# A two-helix minibinder against a water stress and hypersensitive response domain

A tyrosine on one of the target's strands offered a binder both an aromatic ring and a hydrogen-bonding hydroxyl, in a largely hydrophobic site between strands and a helical stretch. The target was the water stress and hypersensitive response domain-containing protein of Olavius algarvensis associated proteobacterium Delta 3.

Target sequence, possibly one domain of the protein: MTPNVRNPWAAGLLAVIWLISGCAGVNRRVEPPKMHFAGIQLKEISGLESTFQVDLRVINGNPMPLAIEGITCDLTVNERRFASGVSGENSKIAAYGTAVVSITLYSSILDVFKGVLTMEKEDTVEYILAGKVQLGGGVRPSTIPFKISGTLDAVTLQ

Starting minibinder, 65 residues: DDEDEANYAFVSFLREIVEKIEEILEKRIKESGGGNKIDLILLKMAKRSLRVLDKLYKKVIKKMQ

Structure prediction before any mutation:
Amino acid sequence: MTPNVRNPWAAGLLAVIWLISGCAGVNRRVEPPKMHFAGIQLKEISGLESTFQVDLRVINGNPMPLAIEGITCDLTVNERRFASGVSGENSKIAAYGTAVVSITLYSSILDVFKGVLTMEKEDTVEYILAGKVQLGGGVRPSTIPFKISGTLDAVTLQ
Amino acid sequence: DDEDEANYAFVSFLREIVEKIEEILEKRIKESGGGNKIDLILLKMAKRSLRVLDKLYKKVIKKMQ
Repeated sequence: MTPNVRNPWAAGLLAVIWLISGCAGVNRRVEPPKMHFAGIQLKEISGLESTFQVDLRVINGNPMPLAIEGITCDLTVNERRFASGVSGENSKIAAYGTAVVSITLYSSILDVFKGVLTMEKEDTVEYILAGKVQLGGGVRPSTIPFKISGTLDAVTLQ
Repeated sequence: DDEDEANYAFVSFLREIVEKIEEILEKRIKESGGGNKIDLILLKMAKRSLRVLDKLYKKVIKKMQ
């Protein structure tokens, strides 16, 4: 009968190593960046379609850079779809930094006219620019919703 | 107050879009010899849309004063 040789300090070292390794997986949590409308401009009219650019000012309040990998965006006017777009452009916003990111939106010329002409029949005009920003770099949350809106008092029933 | 400035920007943007559409349509009609029926209908819609936007613009400006 051979004695079972155990090395108790080796078992203790392995346990400590295992515990230290278990703490290395801390996720990177981020505060959602703040987003503000910065500009909008017509890019192109081709056939019956128009494209325009929406500029968003994005403010990173985190102590690390944020990577933007994609943006989806919809513009609605009085609950009617006016334009939509997707950007897959990559951009980086420095720690505590600010950057302008741009999204190309697409609309039909008829939808633009229809949207404008129906304003004559409404008491108010509500516009909503809403979408999502996809963050890279393994951060949480990795998808940040945004909504920028306003309301106009419109000429009505005349 | 901040909403008033956003509203001014939105209406000004719509006017710019429709004005550019009108300009492009007028150019296309002139270059094609005035014959494209679809472009003529679109131009009429653009001009009507500008009348609506001009009324809205005046209302927004008046509110900001």

All structures and changes in binding described here were computed, and none was measured at the bench.

That tyrosine, Tyr127, initially met binder Ala6, Asn7 and Phe10. The binder's first helix lay mainly along the target's strands, while its second covered target Phe113 and Val116. A script chose the edits, applying each set to the current lead, the best design up to that point.

## The strand face and the neighbouring helix

The design F10V+R28Q+L42F+L53I was expected to be a much weaker binder than the start. Binder Phe10 had rested against target Val77, Tyr127 and Leu152, whereas valine reached Phe37 and Tyr127. Binder positions 42 and 53 kept their partners, and 28 had been peripheral, so losing the ring was the likeliest cause.

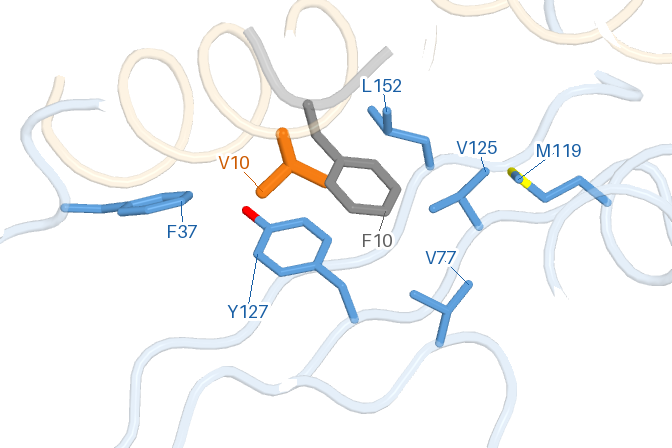
F10V, with the old side chain gray, the new one orange, and target residues including Val77, Tyr127 and Leu152 blue. Each close-up shows one of several predicted models, with close polar atoms joined by dashes; the text goes by what most predictions agree on, which may be fewer bonds.

E3L+L42Q left predicted binding about the same, and the start remained the current lead. Binder position 3 traded a hydrogen bond to the backbone of target Thr151 for contact with Gly150. Binder Gln42 still lay against target Phe113, suggesting that this position did not require a hydrophobic residue.

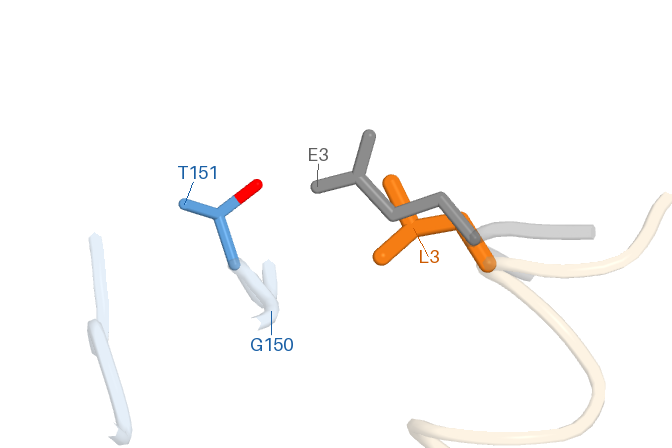
E3L beside target Gly150 and Thr151.

With E3Q+L56V, the design was expected to be a stronger binder and became the current lead. Binder Gln3 hydrogen-bonded to target Tyr127 instead of Thr151, and position 56 moved from target Ala154 to Met119, which binder Val52 now also reached. These gains may have outweighed the lost salt bridge between binder Lys59 and target Asp153, though neither edit was tested alone.

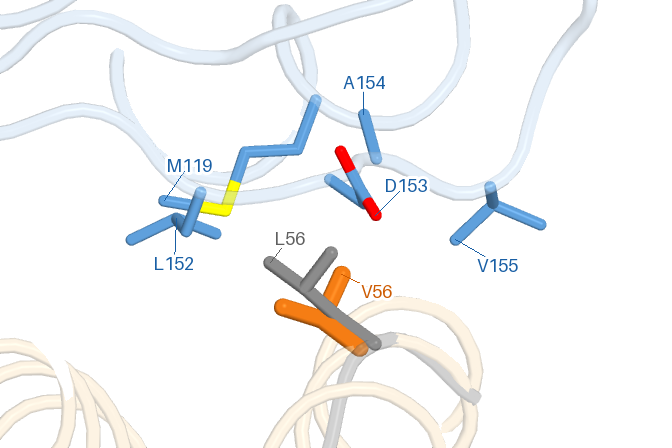
L56V with target Met119, Leu152 and Ala154.

A6V+F13Y+E16Y+L42I gave a much weaker predicted binder and was dropped. Binder Val6 added contact with target Tyr127 while Asn7 stopped packing there, and binder Tyr13 kept target Ile40 and Phe52 but lost Gln41. Crowding at position 6, or a hydroxyl in hydrophobic surroundings at 13, could have been responsible.

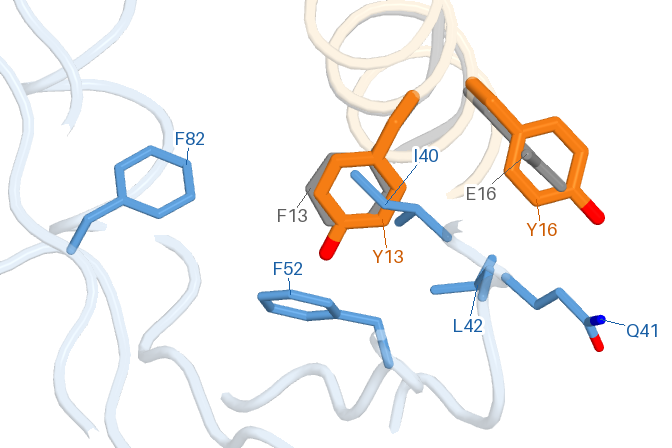
F13Y+E16Y with target Ile40, Gln41, Leu42 and Phe52.

A much weaker binder was also expected from A6E+R28K+R48M+L53E. Binder position 48 lost its salt bridge to target Glu120, although binder Lys55 formed one. Binder Glu6 sat against target Phe37, and Glu53 only grazed target Val116, where leucine had packed. Placing carboxylates beside nonpolar groups was probably costly.

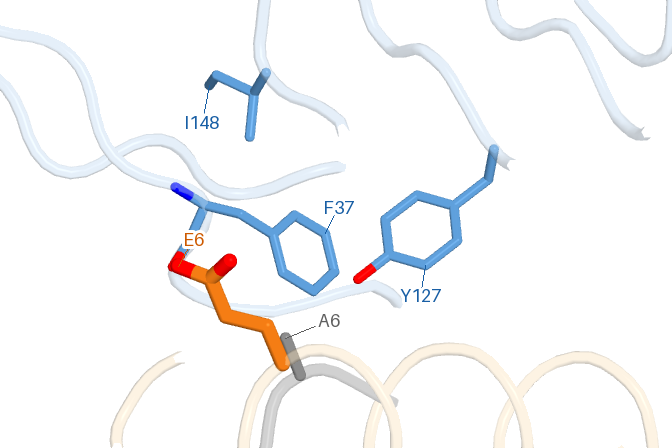
A6E near target Phe37, Tyr127 and Ile148.

## The rim and centre of the site

D2E+A9M+E16K+K59N produced a stronger predicted binder, and these edits joined E3Q+L56V in the current lead. Binder Glu2 formed a salt bridge with target Arg57, and Met9 covered target Phe37 and Ala38, a surface alanine had scarcely reached. Binder Asn59 hydrogen-bonded to the backbone of target Asp153, while Lys16 drew away from target Leu42. No single edit could be credited.

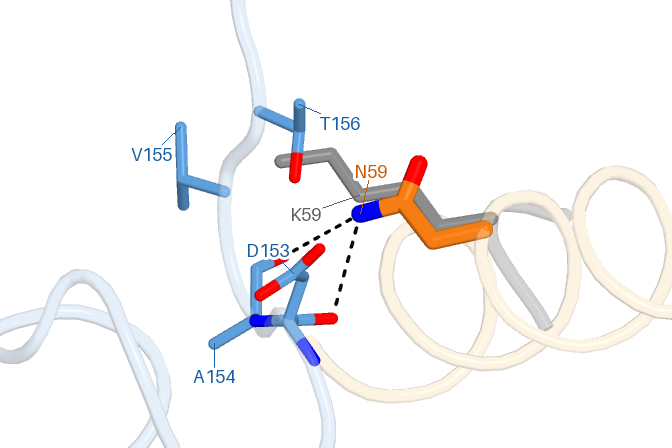
K59N alongside target Asp153, Ala154, Val155 and Thr156.

Predicted binding held about level with M45L+A46S, which was not kept. Both binder positions stayed on target Phe113, and Leu45 gave up methionine's contact with target Leu110, which therefore seemed dispensable.

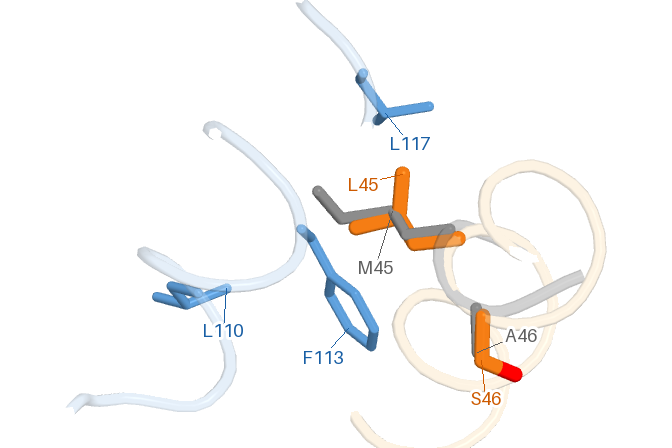
M45L+A46S with target Leu110, Phe113 and Leu117.

N7E+F10Y+I21V+K55R was expected to bind far more weakly than the current lead. Binder Asn7 had hydrogen-bonded to target Tyr127 and the Thr151 backbone; glutamate, lacking the amide's donor group, retained only contact with Leu152. Binder Tyr10 kept target Tyr127 but lost Leu75 and Leu152, perhaps because its hydroxyl suited that nonpolar patch poorly.

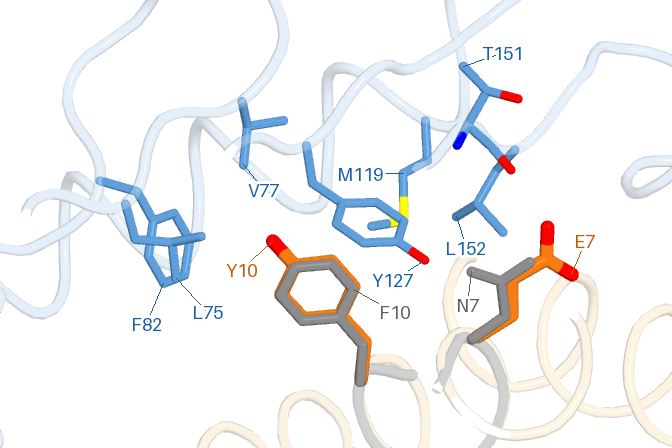
N7E+F10Y among target Leu75, Tyr127, Thr151 and Leu152.

For V11F+L14V, the prediction was a weaker binder. The larger binder Phe11 added target Met119 and Val125, but neighbouring Asn7 no longer packed against target Leu152. Binder Val14 still met target Phe82. The ring may have disturbed its neighbours, or valine may have supported the helix less well than leucine.

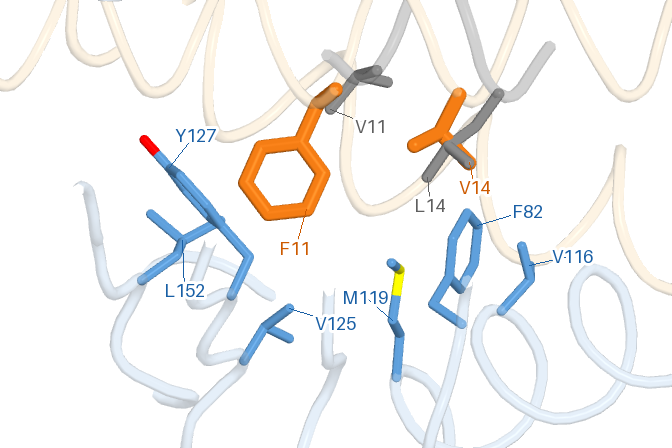
V11F+L14V with target Phe82, Met119, Val125 and Leu152.

A6M+K20Y+M45V+V60K made for a much weaker predicted binder. Binder Met6 extended beyond target Phe37 to Tyr127 and Ile148, while binder Gln3 and Asn59 lost their hydrogen bonds and Val56 left target Met119. Binder Tyr20 kept lysine's partners. Bulk at position 6 was again a plausible cause, though the other edits could have contributed.

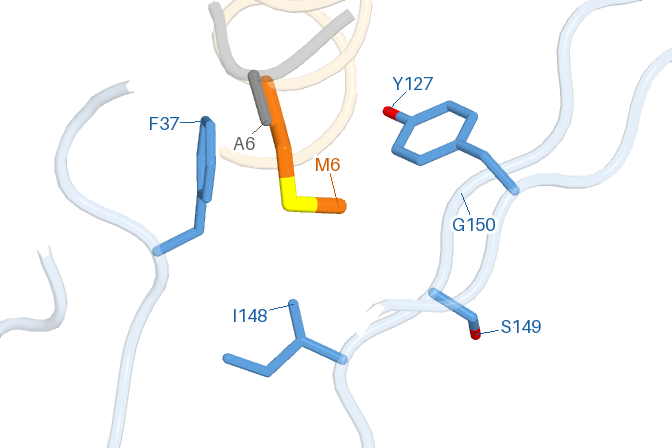
A6M with target Phe37, Tyr127 and Ile148.

## The binder's ends and the patch around target Glu120

The design carrying E2L+Q3H+R48A+N59L was expected to be a weaker binder. Each edit removed a polar interaction: the salt bridges to target Arg57 and Glu120, and the hydrogen bonds to Tyr127 and Asp153. New contacts with target Leu157 and a bridge from binder Lys55 to target Glu120 apparently did not compensate.

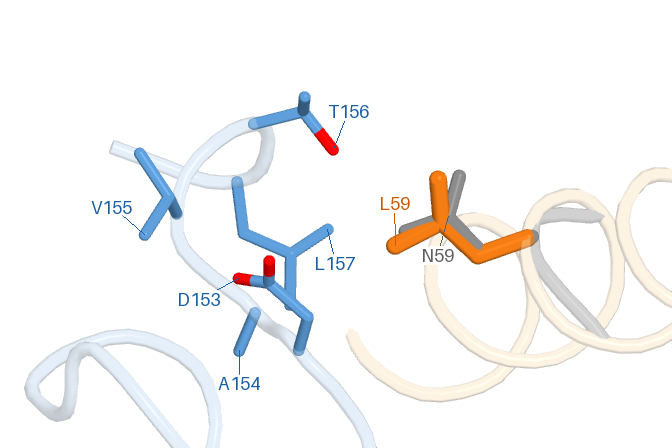
N59L beside the target stretch from Asp153 to Leu157.

Q3R+R48Y+S49E+L53A sharply weakened predicted binding. Binder Glu49 brought a negative charge close to target Glu120 just as the salt bridge from binder Arg48 disappeared, so repulsion probably replaced attraction. Binder Ala53 also lost contact with target Val116, and Arg3 hardly reached target Tyr127.

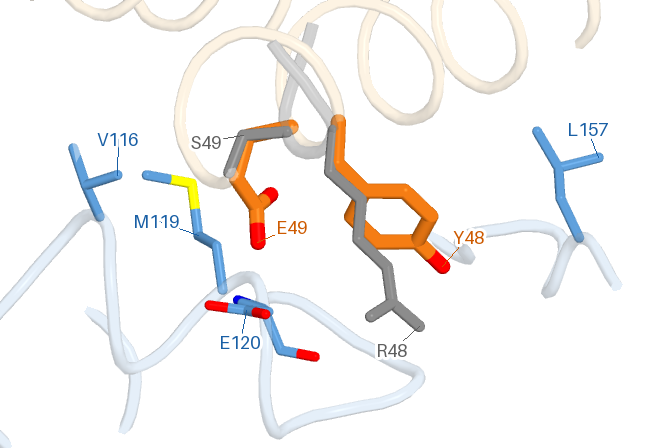
R48Y+S49E near target Val116, Met119 and Glu120, with the old binder laid onto the new pose.

R15K+M45L was expected to bind about as well as the current lead and was not adopted. Binder position 15 had no lasting target contact with either side chain. Binder Leu45 again held target Phe113 and released Leu110 at no evident cost.

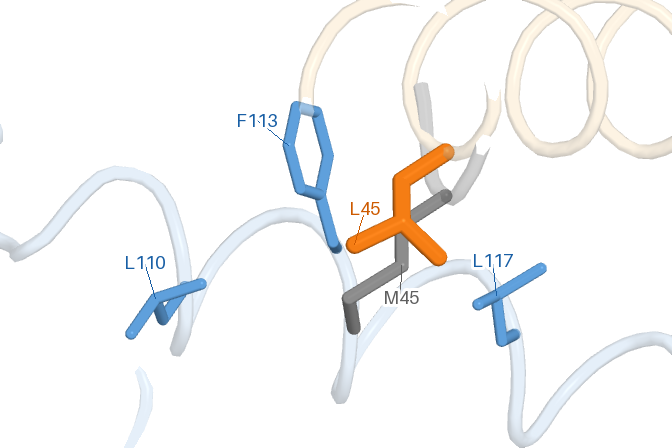
M45L with target Leu110, Phe113 and Leu117.

From A6L+N7H+M9N+S49K came a much weaker predicted binder, and the pose shifted. Binder His7 made none of asparagine's hydrogen bonds, Asn9 left target Phe37 for Gly39 and Ile40, and binder Lys49 moved from target Val116 to Leu117 and Met119. Losing the bonds around target Tyr127 may have let the binder slide.

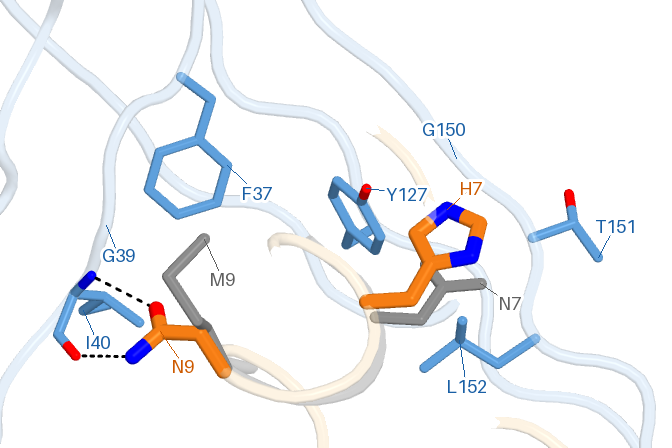
N7H+M9N with target Phe37, Gly39, Ile40, Tyr127 and Thr151.

E2D+V52I made little difference to expected binding, so the current lead stood. Binder Ile52 added target Leu117 to valine's contacts, while Asp2 lost the bridge to target Arg57 and binder Asn59 lost its hydrogen bond. Either those polar contacts mattered little or the extra packing offset them.

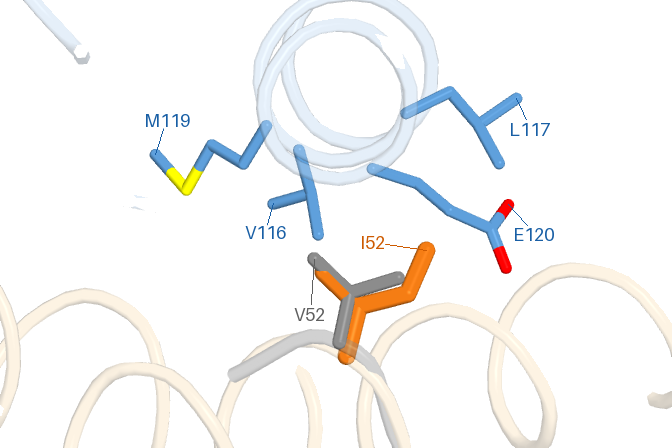
V52I among target Val116, Leu117, Met119 and Glu120.

## Along the first helix and out to the edges

F10M+F13L+L14I+I17Y was expected to be a far weaker binder. Binder Tyr17 touched more of the target than isoleucine had and hydrogen-bonded to target Ser50, while binder Leu13 kept its partners. However, binder Met10 lost target Leu152, Ile14 exchanged target Phe82 for Val77, and binder Asn7 lost its bond to target Thr151. The original shapes probably fitted better, despite the wider reach of the new ones.

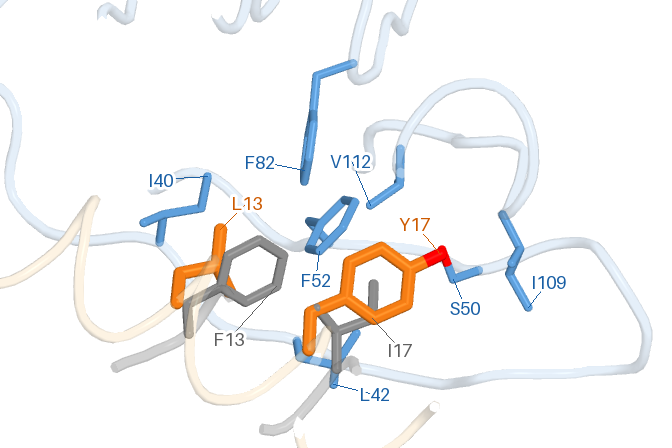
F13L+I17Y with target Ile40, Leu42, Ser50, Phe52 and Phe82.

Weaker binding was predicted for E2Y+V18A+I21V+V56T. Binder Tyr2 lost the bridge to target Arg57, and the more polar binder Thr56 moved from target Met119 and Ala154 to Leu152. Since that bridge had been lost before without evident harm, reduced hydrophobic surface at binder positions 18, 21 and 56 seemed the likelier explanation.

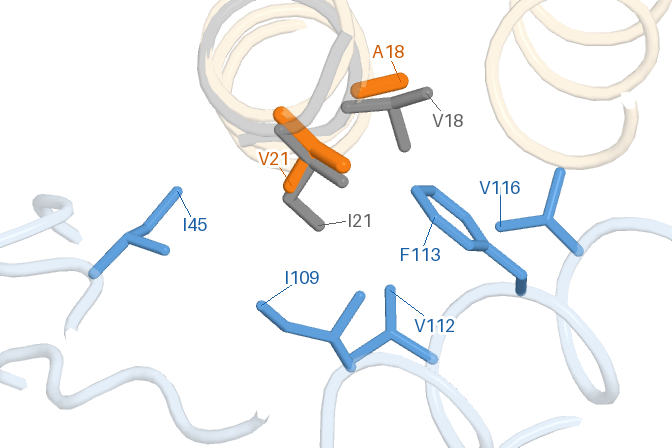
V18A+I21V near target Ile109, Val112, Phe113 and Val116.

N7S+L42F yielded a weaker predicted binder. Binder Ser7 preserved asparagine's hydrogen bonds but not its packing against target Tyr127 and Leu152, suggesting that those bonds alone were insufficient. Binder Phe42, which added target Leu48, could not be excluded as a cause.

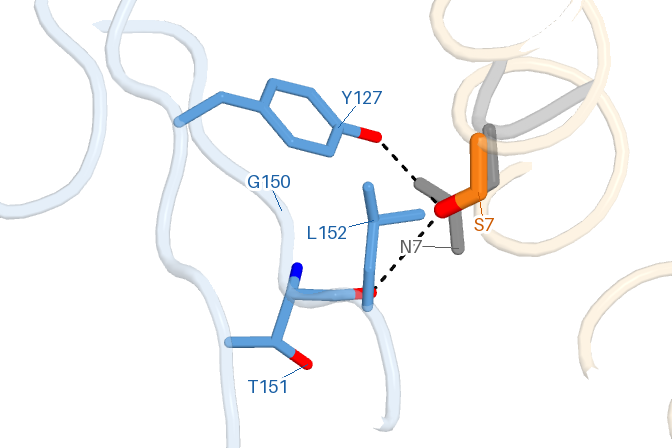
N7S with target Tyr127, Gly150, Thr151 and Leu152.

With M9R+G35K+M45L+N59K, the design was expected to be a weaker binder. Binder Arg9 exchanged packing against target Phe37 and Ala38 for a hydrogen bond to the Ala38 backbone, and binder Lys59 shifted from target Asp153 to Ala154 and Val155. M45L had been tolerated and binder position 35 stayed off the target, which pointed tentatively to position 9 or 59.

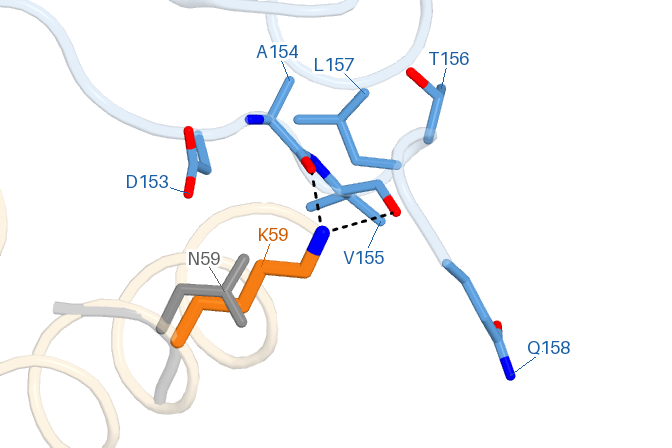
N59K beside the target stretch from Asp153 to Gln158.

## The whole interface

The best design overall carried D2E+E3Q+A9M+E16K+L56V+K59N. It was expected to be a stronger binder than the start, and its interface was modelled with confidence.

Its sequence: DEQDEANYMFVSFLRKIVEKIEEILEKRIKESGGGNKIDLILLKMAKRSLRVLDKVYKNVIKKMQ

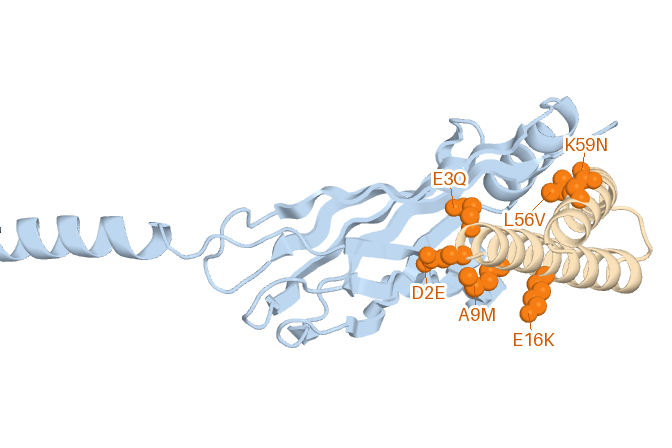
The final complex, with the target pale blue, the binder pale orange and side chains that differ from the start as orange spheres.

Because edits always came in groups, the preferences at each position remained inferences. Around target Tyr127, the predictions favored a small Ala6, the amide of Asn7 and the plain ring of Phe10 on the binder. Every design that altered one of these was expected to bind more weakly. Further along, they favored a hydrophobic binder face of Val11, Phe13, Leu14, Ile17 and Ile21, running from target Leu152 past Phe52 and Phe82 to Phe113.

On the binder's second helix, the predictions favored a positive Arg48 near target Glu120, a small Ser49, and aliphatic side chains at 52, 53 and 56 over target Val116 and Met119. Binder Gln3, Met9 and Asn59 arrived with the predicted gains, supplying neutral hydrogen-bonding groups at either end and nonpolar cover for target Phe37. Binder positions 42, 45 and 46 accepted glutamine, leucine and serine respectively.

The predictions went against designs with added bulk at binder position 6, charge at 6, 49 or 53, or a reshaped hydrophobic face on the first helix, even when the new side chains touched more of the target.